The binder covers a surface of a CBS domain-containing protein from Pseudomonadota where loops run alongside parts of helices and strands, presenting a mixture of nonpolar and charged side chains. All structures and binding effects described here are predicted by computation, and none has been measured.

Target sequence: MKKMPVLKTAMTPFPYSVSLDASFDEASELMGHHNVRHLPVTRDRQVVGVITDRDLVSAMHVRSQSDDTGSLSVSDLYMADPYVVSIDEPLGNVLLTMAERHIGSAIVTRAGKLVGMFTTVDACRSFGEYLREHFPQPTDDVVA

Starting minibinder, 63 residues: PPEIEILRVFKRDGGTYVWVEFGDKFFEYDKNGNLEPPYDEDYDKLDDEEEEAVLKLVKKEFQ

Folding the sequences together gives this model.
């Protein structure tokens, strides 16, 4: 039986997050250490935005063109209007919304609390796994 | 008692991990049963009995 992908199983649960008050360097280190390109931004345990590796790269470019010694914080760099969805939102709706609105990630919540993040990388993985399951290669999935 | 569900097995940085749902909480373990960050100390804590139950399923998933 072929299983419908759902947001809960396709998302990245427990995304690392960063405080609004955190420094540029803290956010950069967290992204590098965990090999992630998007971080939810929190204040008082609520998600207030998203910061991305592109935001950090842009800040580094500006920083290298000035004598700014790195007093930048997440609050200077983050995107304050994240796409937020309930964990129960149909995955198809999330995918189509992301495509239509050119959104790279969705913040996933349960009862208003951050529980996951769904990125275009997650979408690619989920779709790739779906295609392999539905159109299996002759060696493994066909014989099973 | 809250239900325990293995949501997904995935690979990251050469390692293999599993996401687990326990009630309204989510946890990430490596294949050896080590709890992986991130956690919020108030959000992610399990008592010893709860963790033993989760680890039993995690170990079963890889054996």
């Amino acid at each position: 039986m072929k299983k419908m992908p759902v947001l809960k199983t396709a998302m990245t649960p427990f995304p690392y997050s960063v405080s609004l008050d955190a420094s540029f360097d803290e956010a950069s280190e967290l992204m590098g250490h965990h090999n992630v390109r998007h971080l939810p931004v929190t204040r008082d345990r609520q998600v207030v935005g998203v910061i991305t590796d592109r935001d950090l790269v842009s800040a580094m470019h500006v920083r290298s063109q000035s004598d700014d010694t790195g007093s930048l914080s997440v609050s200077d760099l983050y995107m304050a209007d994240p796409y937020v969805v309930s964990i129960d939102e149909p995955l198809g709706n999330v995918l189509l919304t992301m495509a239509e609105r050119h959104i790279g990630s969705a913040i996933v919540t349960r009862a208003g609390k951050l529980v996951g993040m769904f990125t275009t990388v997650d979408a690619c993985r989920s779709f790739g796994e779906y295609l392999r399951e539905h159109f299996p290669q002759p060696t493994d999935d066909v014989v099973a | 008692p809250p239900e325990i569900e293995i949501l997904r097995v995935f690979k990251r940085d050469g390692g293999t991990y599993v996401w687990v749902e326990f009630g309204d909480k989510f946890f990430e373990y490596d294949k050896n049963g080590n709890l992986e960050p991130p956690y919020d100390e108030d959000y992610d804590k399990l008592d010893d009995e709860e963790e033993e139950a989760v680890l039993k399923l995690v170990k079963k998933e890889f054996q």

Each round makes substitutions in the binder and compares the variant with the running best, replacing it only if the variant ranks better. The starting design has no reliably predicted position on the target.

Round 1 changes Glu5 to Gln in the binder's first strand and Phe27 to Val in its third. The ranking is essentially unchanged, so the starting design stays. Neither version docks convincingly, leaving no dependable contacts to compare.

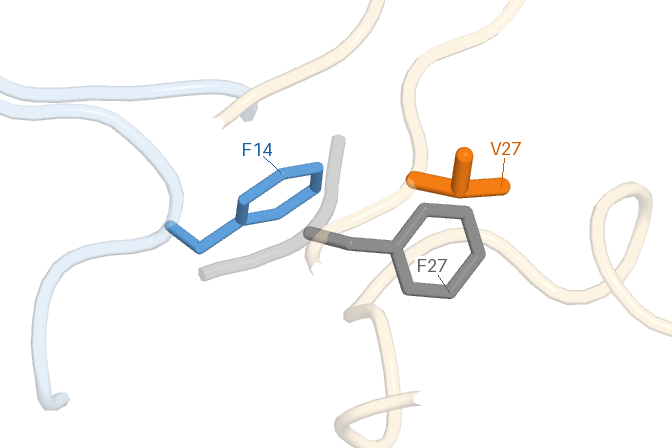
Phe27 to Val near target Phe14, with the old side chain in gray, the new in orange and target residues in blue. These views use one predicted model apiece and draw its polar contacts as dashes; only those that persist from model to model count as bonds in the text.

Round 2 changes Arg8 to Glu in the first strand, and the variant ranks worse. The substitution reverses a charge, but with the binder's placement uncertain both before and after, no particular contact can account for the result.

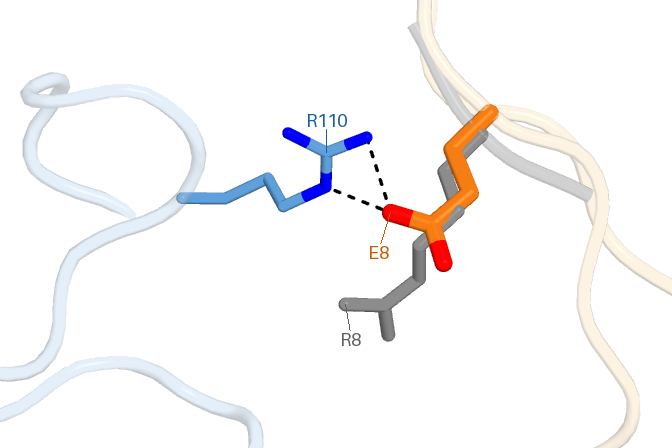
Arg8 to Glu with target Arg110, the old binder superposed on the new pose.

In round 3, Pro37 to Ala, in a binder loop, is favored by the calculation and becomes the running best. The binder now takes a defined position, with Ala37 resting against target Phe14. Removing the proline ring frees the backbone and leaves a small methyl group, which may let the loop settle against the aromatic side chain.

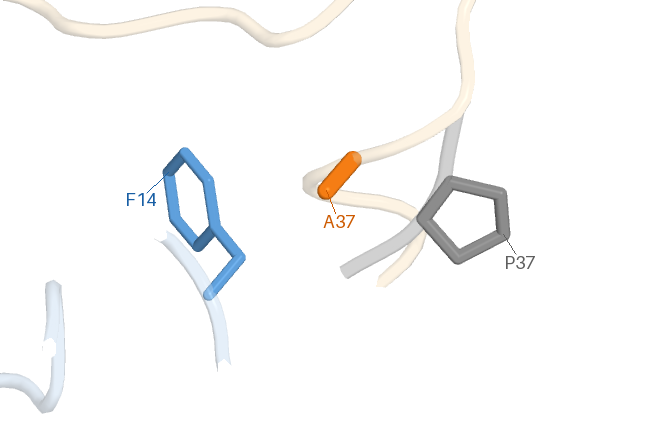
Pro37 to Ala with target Phe14, the old binder superposed on the new pose.

Round 4 combines Glu28 to Leu in the third strand with Tyr39 to Glu in the loop. The pair ranks far better and is carried forward. Position 28 only grazes target Pro13 and Phe14 in either form, and position 39 makes no lasting contact. Elsewhere, binder Arg12 gains a hydrogen bond to the backbone of target Pro13, while binder Glu21 loses its salt bridge to target Arg110. Leucine plausibly suits the nonpolar rings better than a carboxylate does, but neither substitution is tested alone.

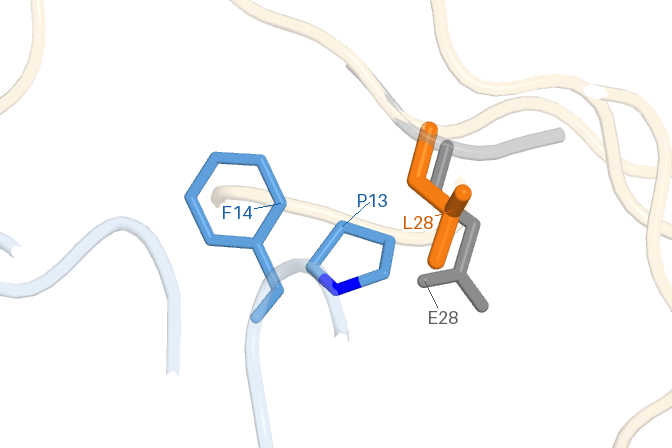
Glu28 to Leu beside target Pro13 and Phe14.

Round 5 pairs Phe27 to Tyr in the third strand with Asp42 to Asn in the loop, and ranks worse. Either ring at position 27 merely brushes target Phe14. Asp42 forms a salt bridge with target Arg45 and a backbone hydrogen bond to target Lys113, whereas neutral Asn42 keeps neither. Binder Tyr43 also loses contacts, so a loosened loop may outweigh new packing against target Lys8.

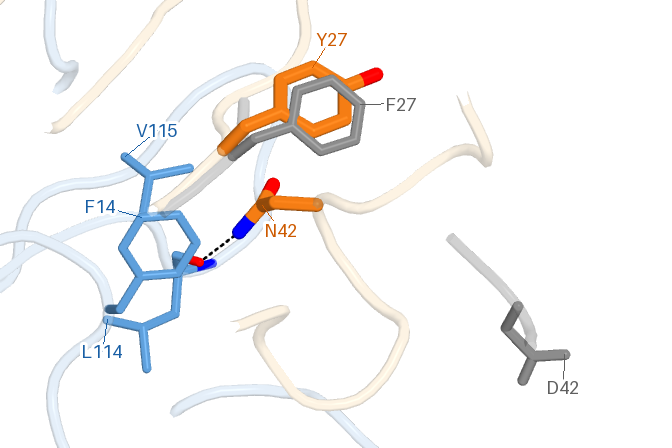
Asp42 to Asn and Phe27 to Tyr, superposed, with target Phe14, Leu114 and Val115.

In round 6, the loop substitution Ala37 to Glu is strongly disfavored. Alanine lies against target Phe14, but glutamate finds no stable partner, and binder Tyr43 lets go of target Leu114. A longer, charged side chain probably fits poorly against the phenyl ring, where it would have to shed water without compensation.

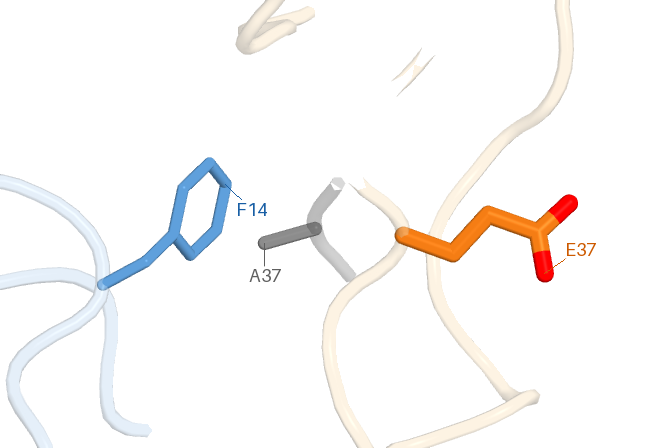
Ala37 to Glu beside target Phe14.

Round 7 changes Arg8 to Tyr and Arg12 to Ile, both in the first strand, and ranks far worse. In the running best, Arg8 hydrogen-bonds to the target backbone at Thr9 and Met11, and Arg12 does so at Pro13 and Phe14. The variant can no longer be placed reliably. The arginines appear to help position the strand by reaching backbone carbonyls, although their contributions cannot be separated.

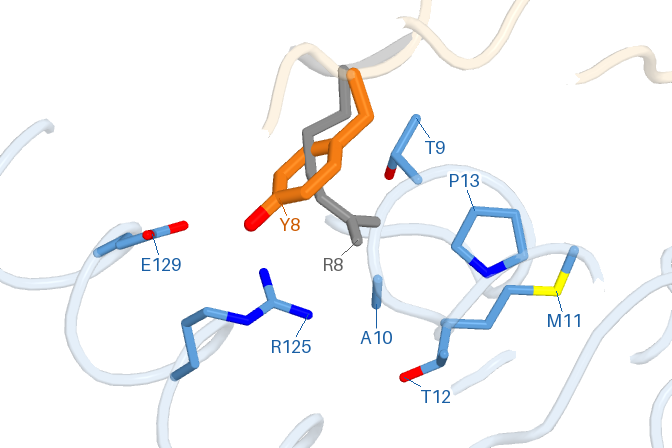
Arg8 to Tyr, overlaid on the earlier pose, with target Thr9 through Pro13, Arg125 and Glu129.

Round 8 introduces Asp40 to Gln and Tyr43 to Gln in the loop. The calculation strongly disfavors the pair. Asp40's salt bridge to target Arg45 disappears, as do Tyr43's packing against target Phe14, Lys113 and Leu114 and its hydrogen bond to the Leu114 backbone. Neither glutamine holds a contact, presumably because an amide supplies neither a charge nor a broad aromatic face.

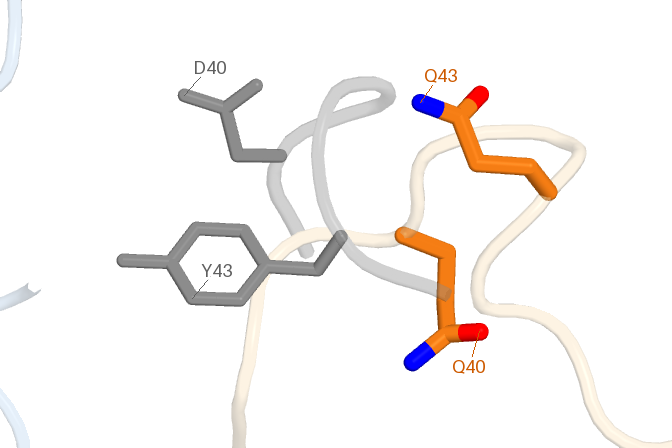
Tyr43 to Gln and Asp40 to Gln, the old binder superposed on the new pose.

Round 9 changes Tyr43 to Ile alone, and the design ranks far worse. Isoleucine retains none of the tyrosine's contacts, and the salt bridge from binder Asp40 to target Arg45 goes too. Hydrophobicity thus seems insufficient here: a short, branched side chain lacks the reach and hydroxyl of tyrosine.

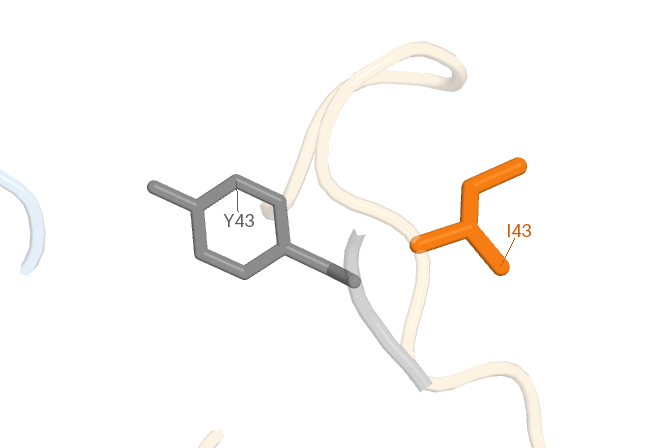
Tyr43 to Ile, the old binder superposed on the new pose.

Round 10 changes Trp19 to Ser in the second strand and Glu41 to Asp in the loop. This variant ranks better and becomes the running best. Trp19 hydrogen-bonds to the backbone of target Lys8 and lies against target Met11, Pro13 and Phe14; serine keeps only the Pro13 contact. Either acid at position 41 just skims target Arg45. Meanwhile, binder Glu5 and Phe26 engage target Lys8, and binder Leu28 closes onto target Phe14. Removing the bulky indole may let these neighbors approach, though the credit cannot be assigned to one substitution.

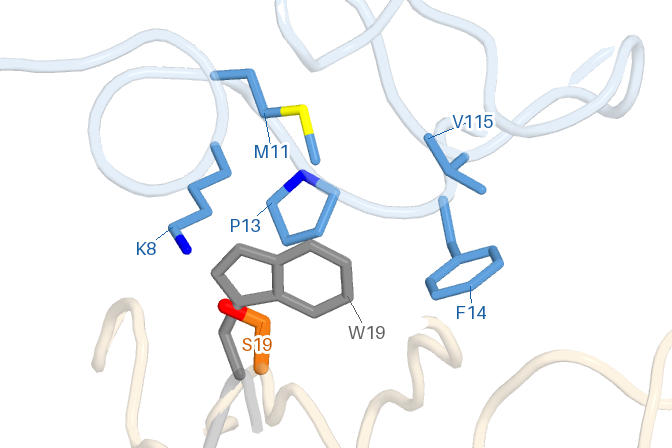
Trp19 to Ser among target Lys8, Met11, Pro13, Phe14 and Val115.

In round 11, Ile4 to Val and Arg8 to Lys, both in the first strand, are together disfavored. Position 4 has no persistent contact in either form. The lysine keeps the hydrogen bond to the backbone of target Met11 and remains near the positive target Arg125, but lacks arginine's salt bridge to target Asp122. Binder Glu5 also parts from target Lys3. Positive charge alone may not replace the forked guanidinium group.

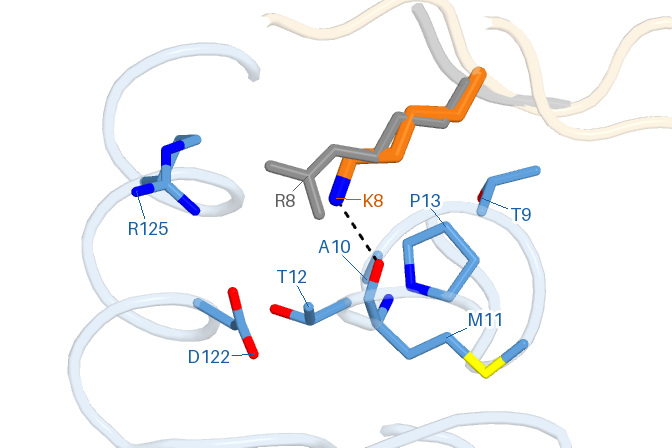
Arg8 to Lys with target Thr9 through Pro13, Asp122 and Arg125.

Round 12 changes Phe22 to Leu in the second strand and Phe26 to Leu in the third, and ranks worse. Position 22 does not engage the target either way. Phe26 spans target Lys8, Phe14, Ile87, Arg110 and Val115, whereas leucine misses Lys8 and Val115. Reduced coverage is a likely cause, although an effect of position 22 on the fold cannot be excluded.

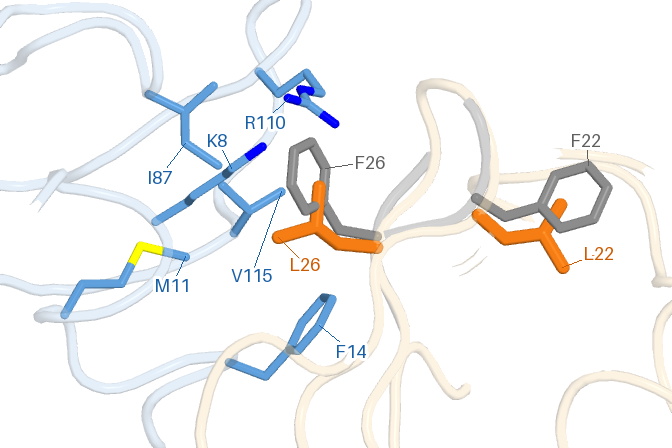
Phe26 to Leu and Phe22 to Leu with target Lys8, Met11, Phe14, Ile87, Arg110 and Val115.

Round 13 brings Ser19 to Pro in the second strand and Asp40 to Met in the loop. The result ranks far worse. Proline still touches target Pro13, but methionine gives up the packing and salt bridge with target Arg45, and binder Leu7, Asp13 and Glu21 lose packing too. Both the missing charge and proline's tendency to distort strands could contribute.

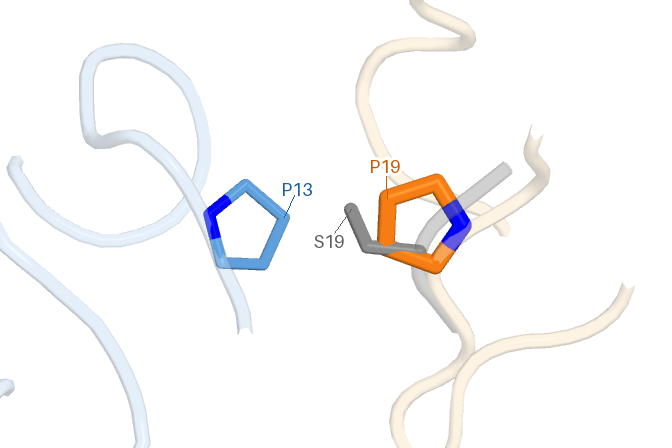
Ser19 to Pro beside target Pro13.

In round 14, Pro38 to Thr in the loop is strongly disfavored by the calculation. Proline sits against target Phe14, which threonine scarcely reaches. Binder Glu39 picks up target Arg110 and Val115, but binder Asp40 releases target Arg45. This exchange suggests that the proline both supplies a nonpolar surface and holds the loop in shape.

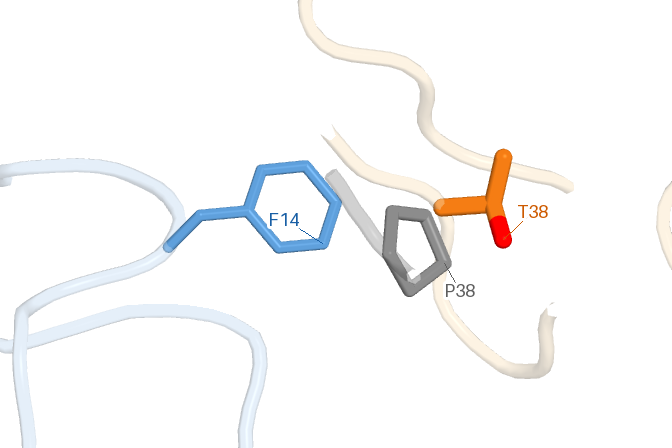
Pro38 to Thr beside target Phe14.

Round 15 changes Glu5 to Asp in the first strand and Asp40 to Glu in the loop, and the pair ranks worse. The shorter acid at position 5 loses its salt bridges to target Lys3 and Lys8, while the longer one at position 40 loses target Arg45. Since charge is conserved, side-chain length appears to matter at one or both sites.

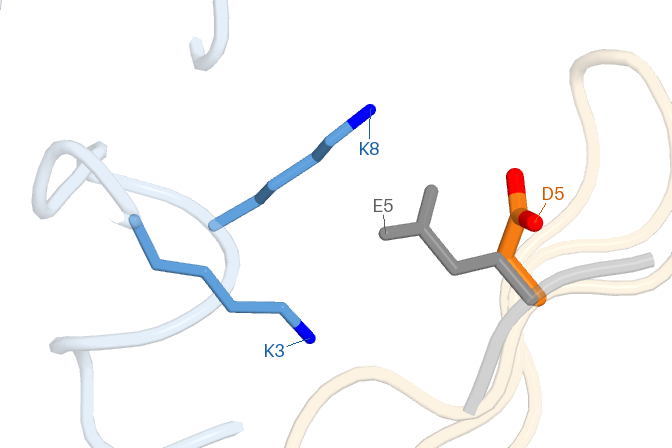
Glu5 to Asp with target Lys3 and Lys8.

Round 16 combines Arg8 to Leu in the first strand with Asp41 to Tyr in the loop, and ranks far worse. Leucine cannot reproduce the hydrogen bond to target Met11 or the salt bridge to target Asp122, and binder Glu5 loses its lysine partners. Tyr41 gains packing against target Phe14, Pro15 and Leu114 and a hydrogen bond to the Pro15 backbone, but these apparently do not offset the polar losses.

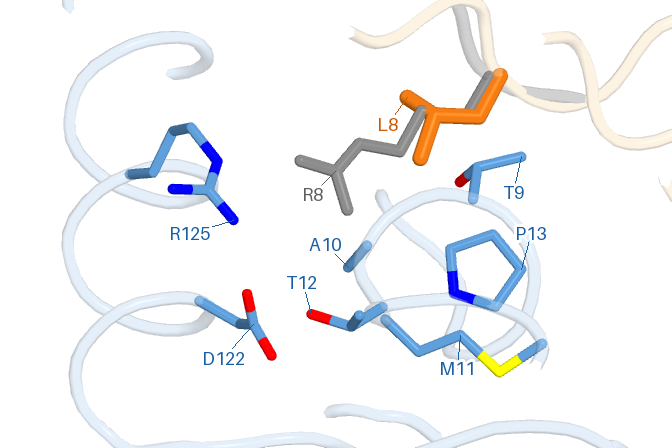
Arg8 to Leu with target Thr9 through Pro13, Asp122 and Arg125.

Round 17 changes Leu28 to Phe in the third strand and Ala37 to Met in the loop. The calculation disfavors this by a wide margin. Both positions still meet target Phe14, and Phe28 adds target Pro13, yet binder Glu5 and Phe26 disengage from target Lys8. Extra bulk around target Phe14 may shift the binder, trading established contacts for less useful ones.

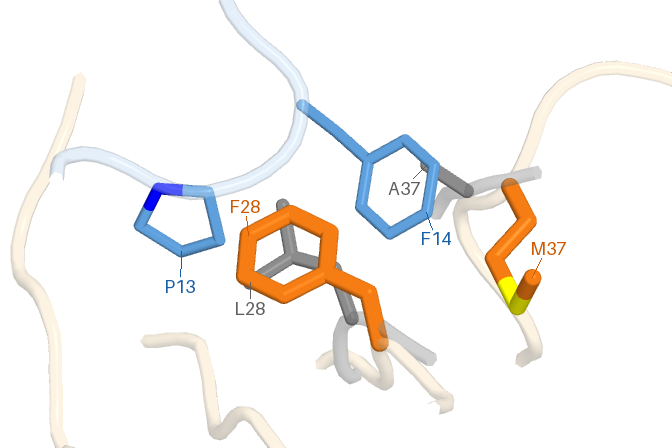
Leu28 to Phe and Ala37 to Met beside target Pro13 and Phe14.

In round 18, Leu7 to Met in the first strand and Tyr43 to Trp in the loop together rank worse. Methionine preserves leucine's contacts with target Lys8 and Thr9. Tryptophan keeps target Lys113 and reaches target Val115, but loses the packing and backbone hydrogen bond at target Leu114. The contacts point toward position 43, where a larger ring may not reproduce tyrosine's geometry.

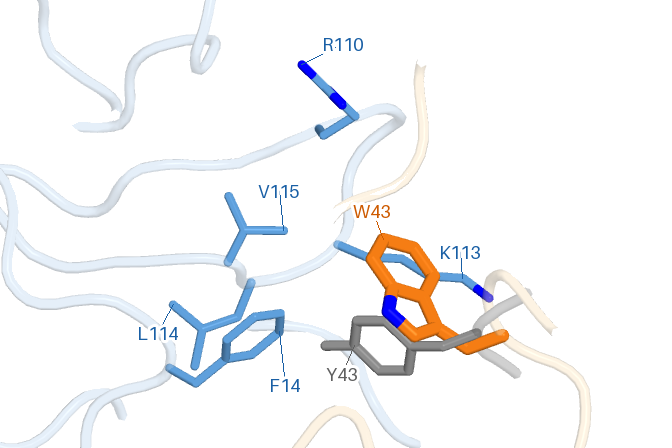
Tyr43 to Trp with target Phe14, Arg110 and Lys113 through Val115.

Round 19 changes Asp40 to Glu and Asp42 to Ser in the loop, and is disfavored. Both aspartates lie against target Arg45 and form salt bridges with it, while neither replacement maintains a target contact. Serine lacks the charge, and glutamate, as in round 15, seems to put it in an unsuitable place.

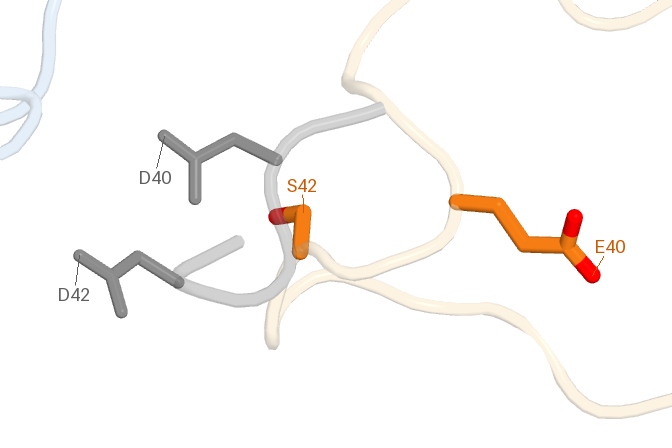
Asp42 to Ser and Asp40 to Glu, the old binder superposed on the new pose.

The overall best is the design from round 10, carrying Trp19 to Ser, Glu28 to Leu, Pro37 to Ala, Tyr39 to Glu and Glu41 to Asp. It ranks far better than the start, and its interface is predicted with confidence.

Final sequence: PPEIEILRVFKRDGGTYVSVEFGDKFFLYDKNGNLEAPEDDDYDKLDDEEEEAVLKLVKKEFQ

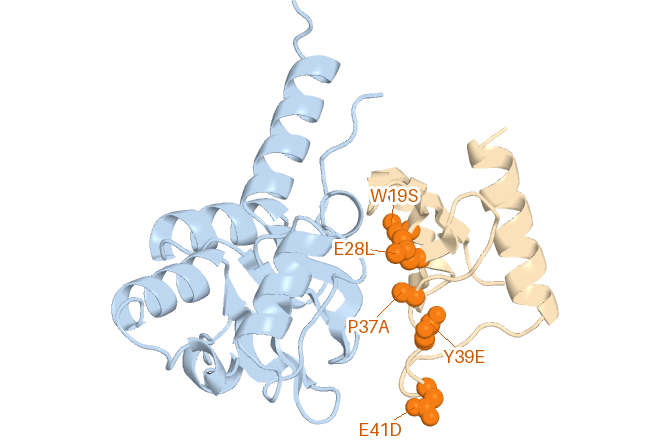
The final complex, with the target in pale blue, the binder in pale orange and side chains that differ from the start as orange spheres.

Against this target, the predictions favor a closely fitted nonpolar cluster around target Phe14: a broad phenylalanine at binder position 26, leucine at 28, a small alanine at 37 and proline at 38, with a small residue at 19 beside target Pro13. At binder position 43 they favor tyrosine, which both packs against target Leu114 and hydrogen-bonds to its backbone. Around this center, the favored binder has arginines at 8 and 12 to reach the target backbone, glutamate at 5 for target Lys3 and Lys8, and aspartates at 40 and 42 for target Arg45.

The predictions disfavor charge at binder position 37, added bulk at 28 and 37 together, and variants that change the length or charge of the salt-bridging side chains at 5, 8, 40 and 42, even conservatively. Single substitutions support the preferences at 37, 38 and 43 most directly, while the others rest mainly on paired substitutions and modelled contacts.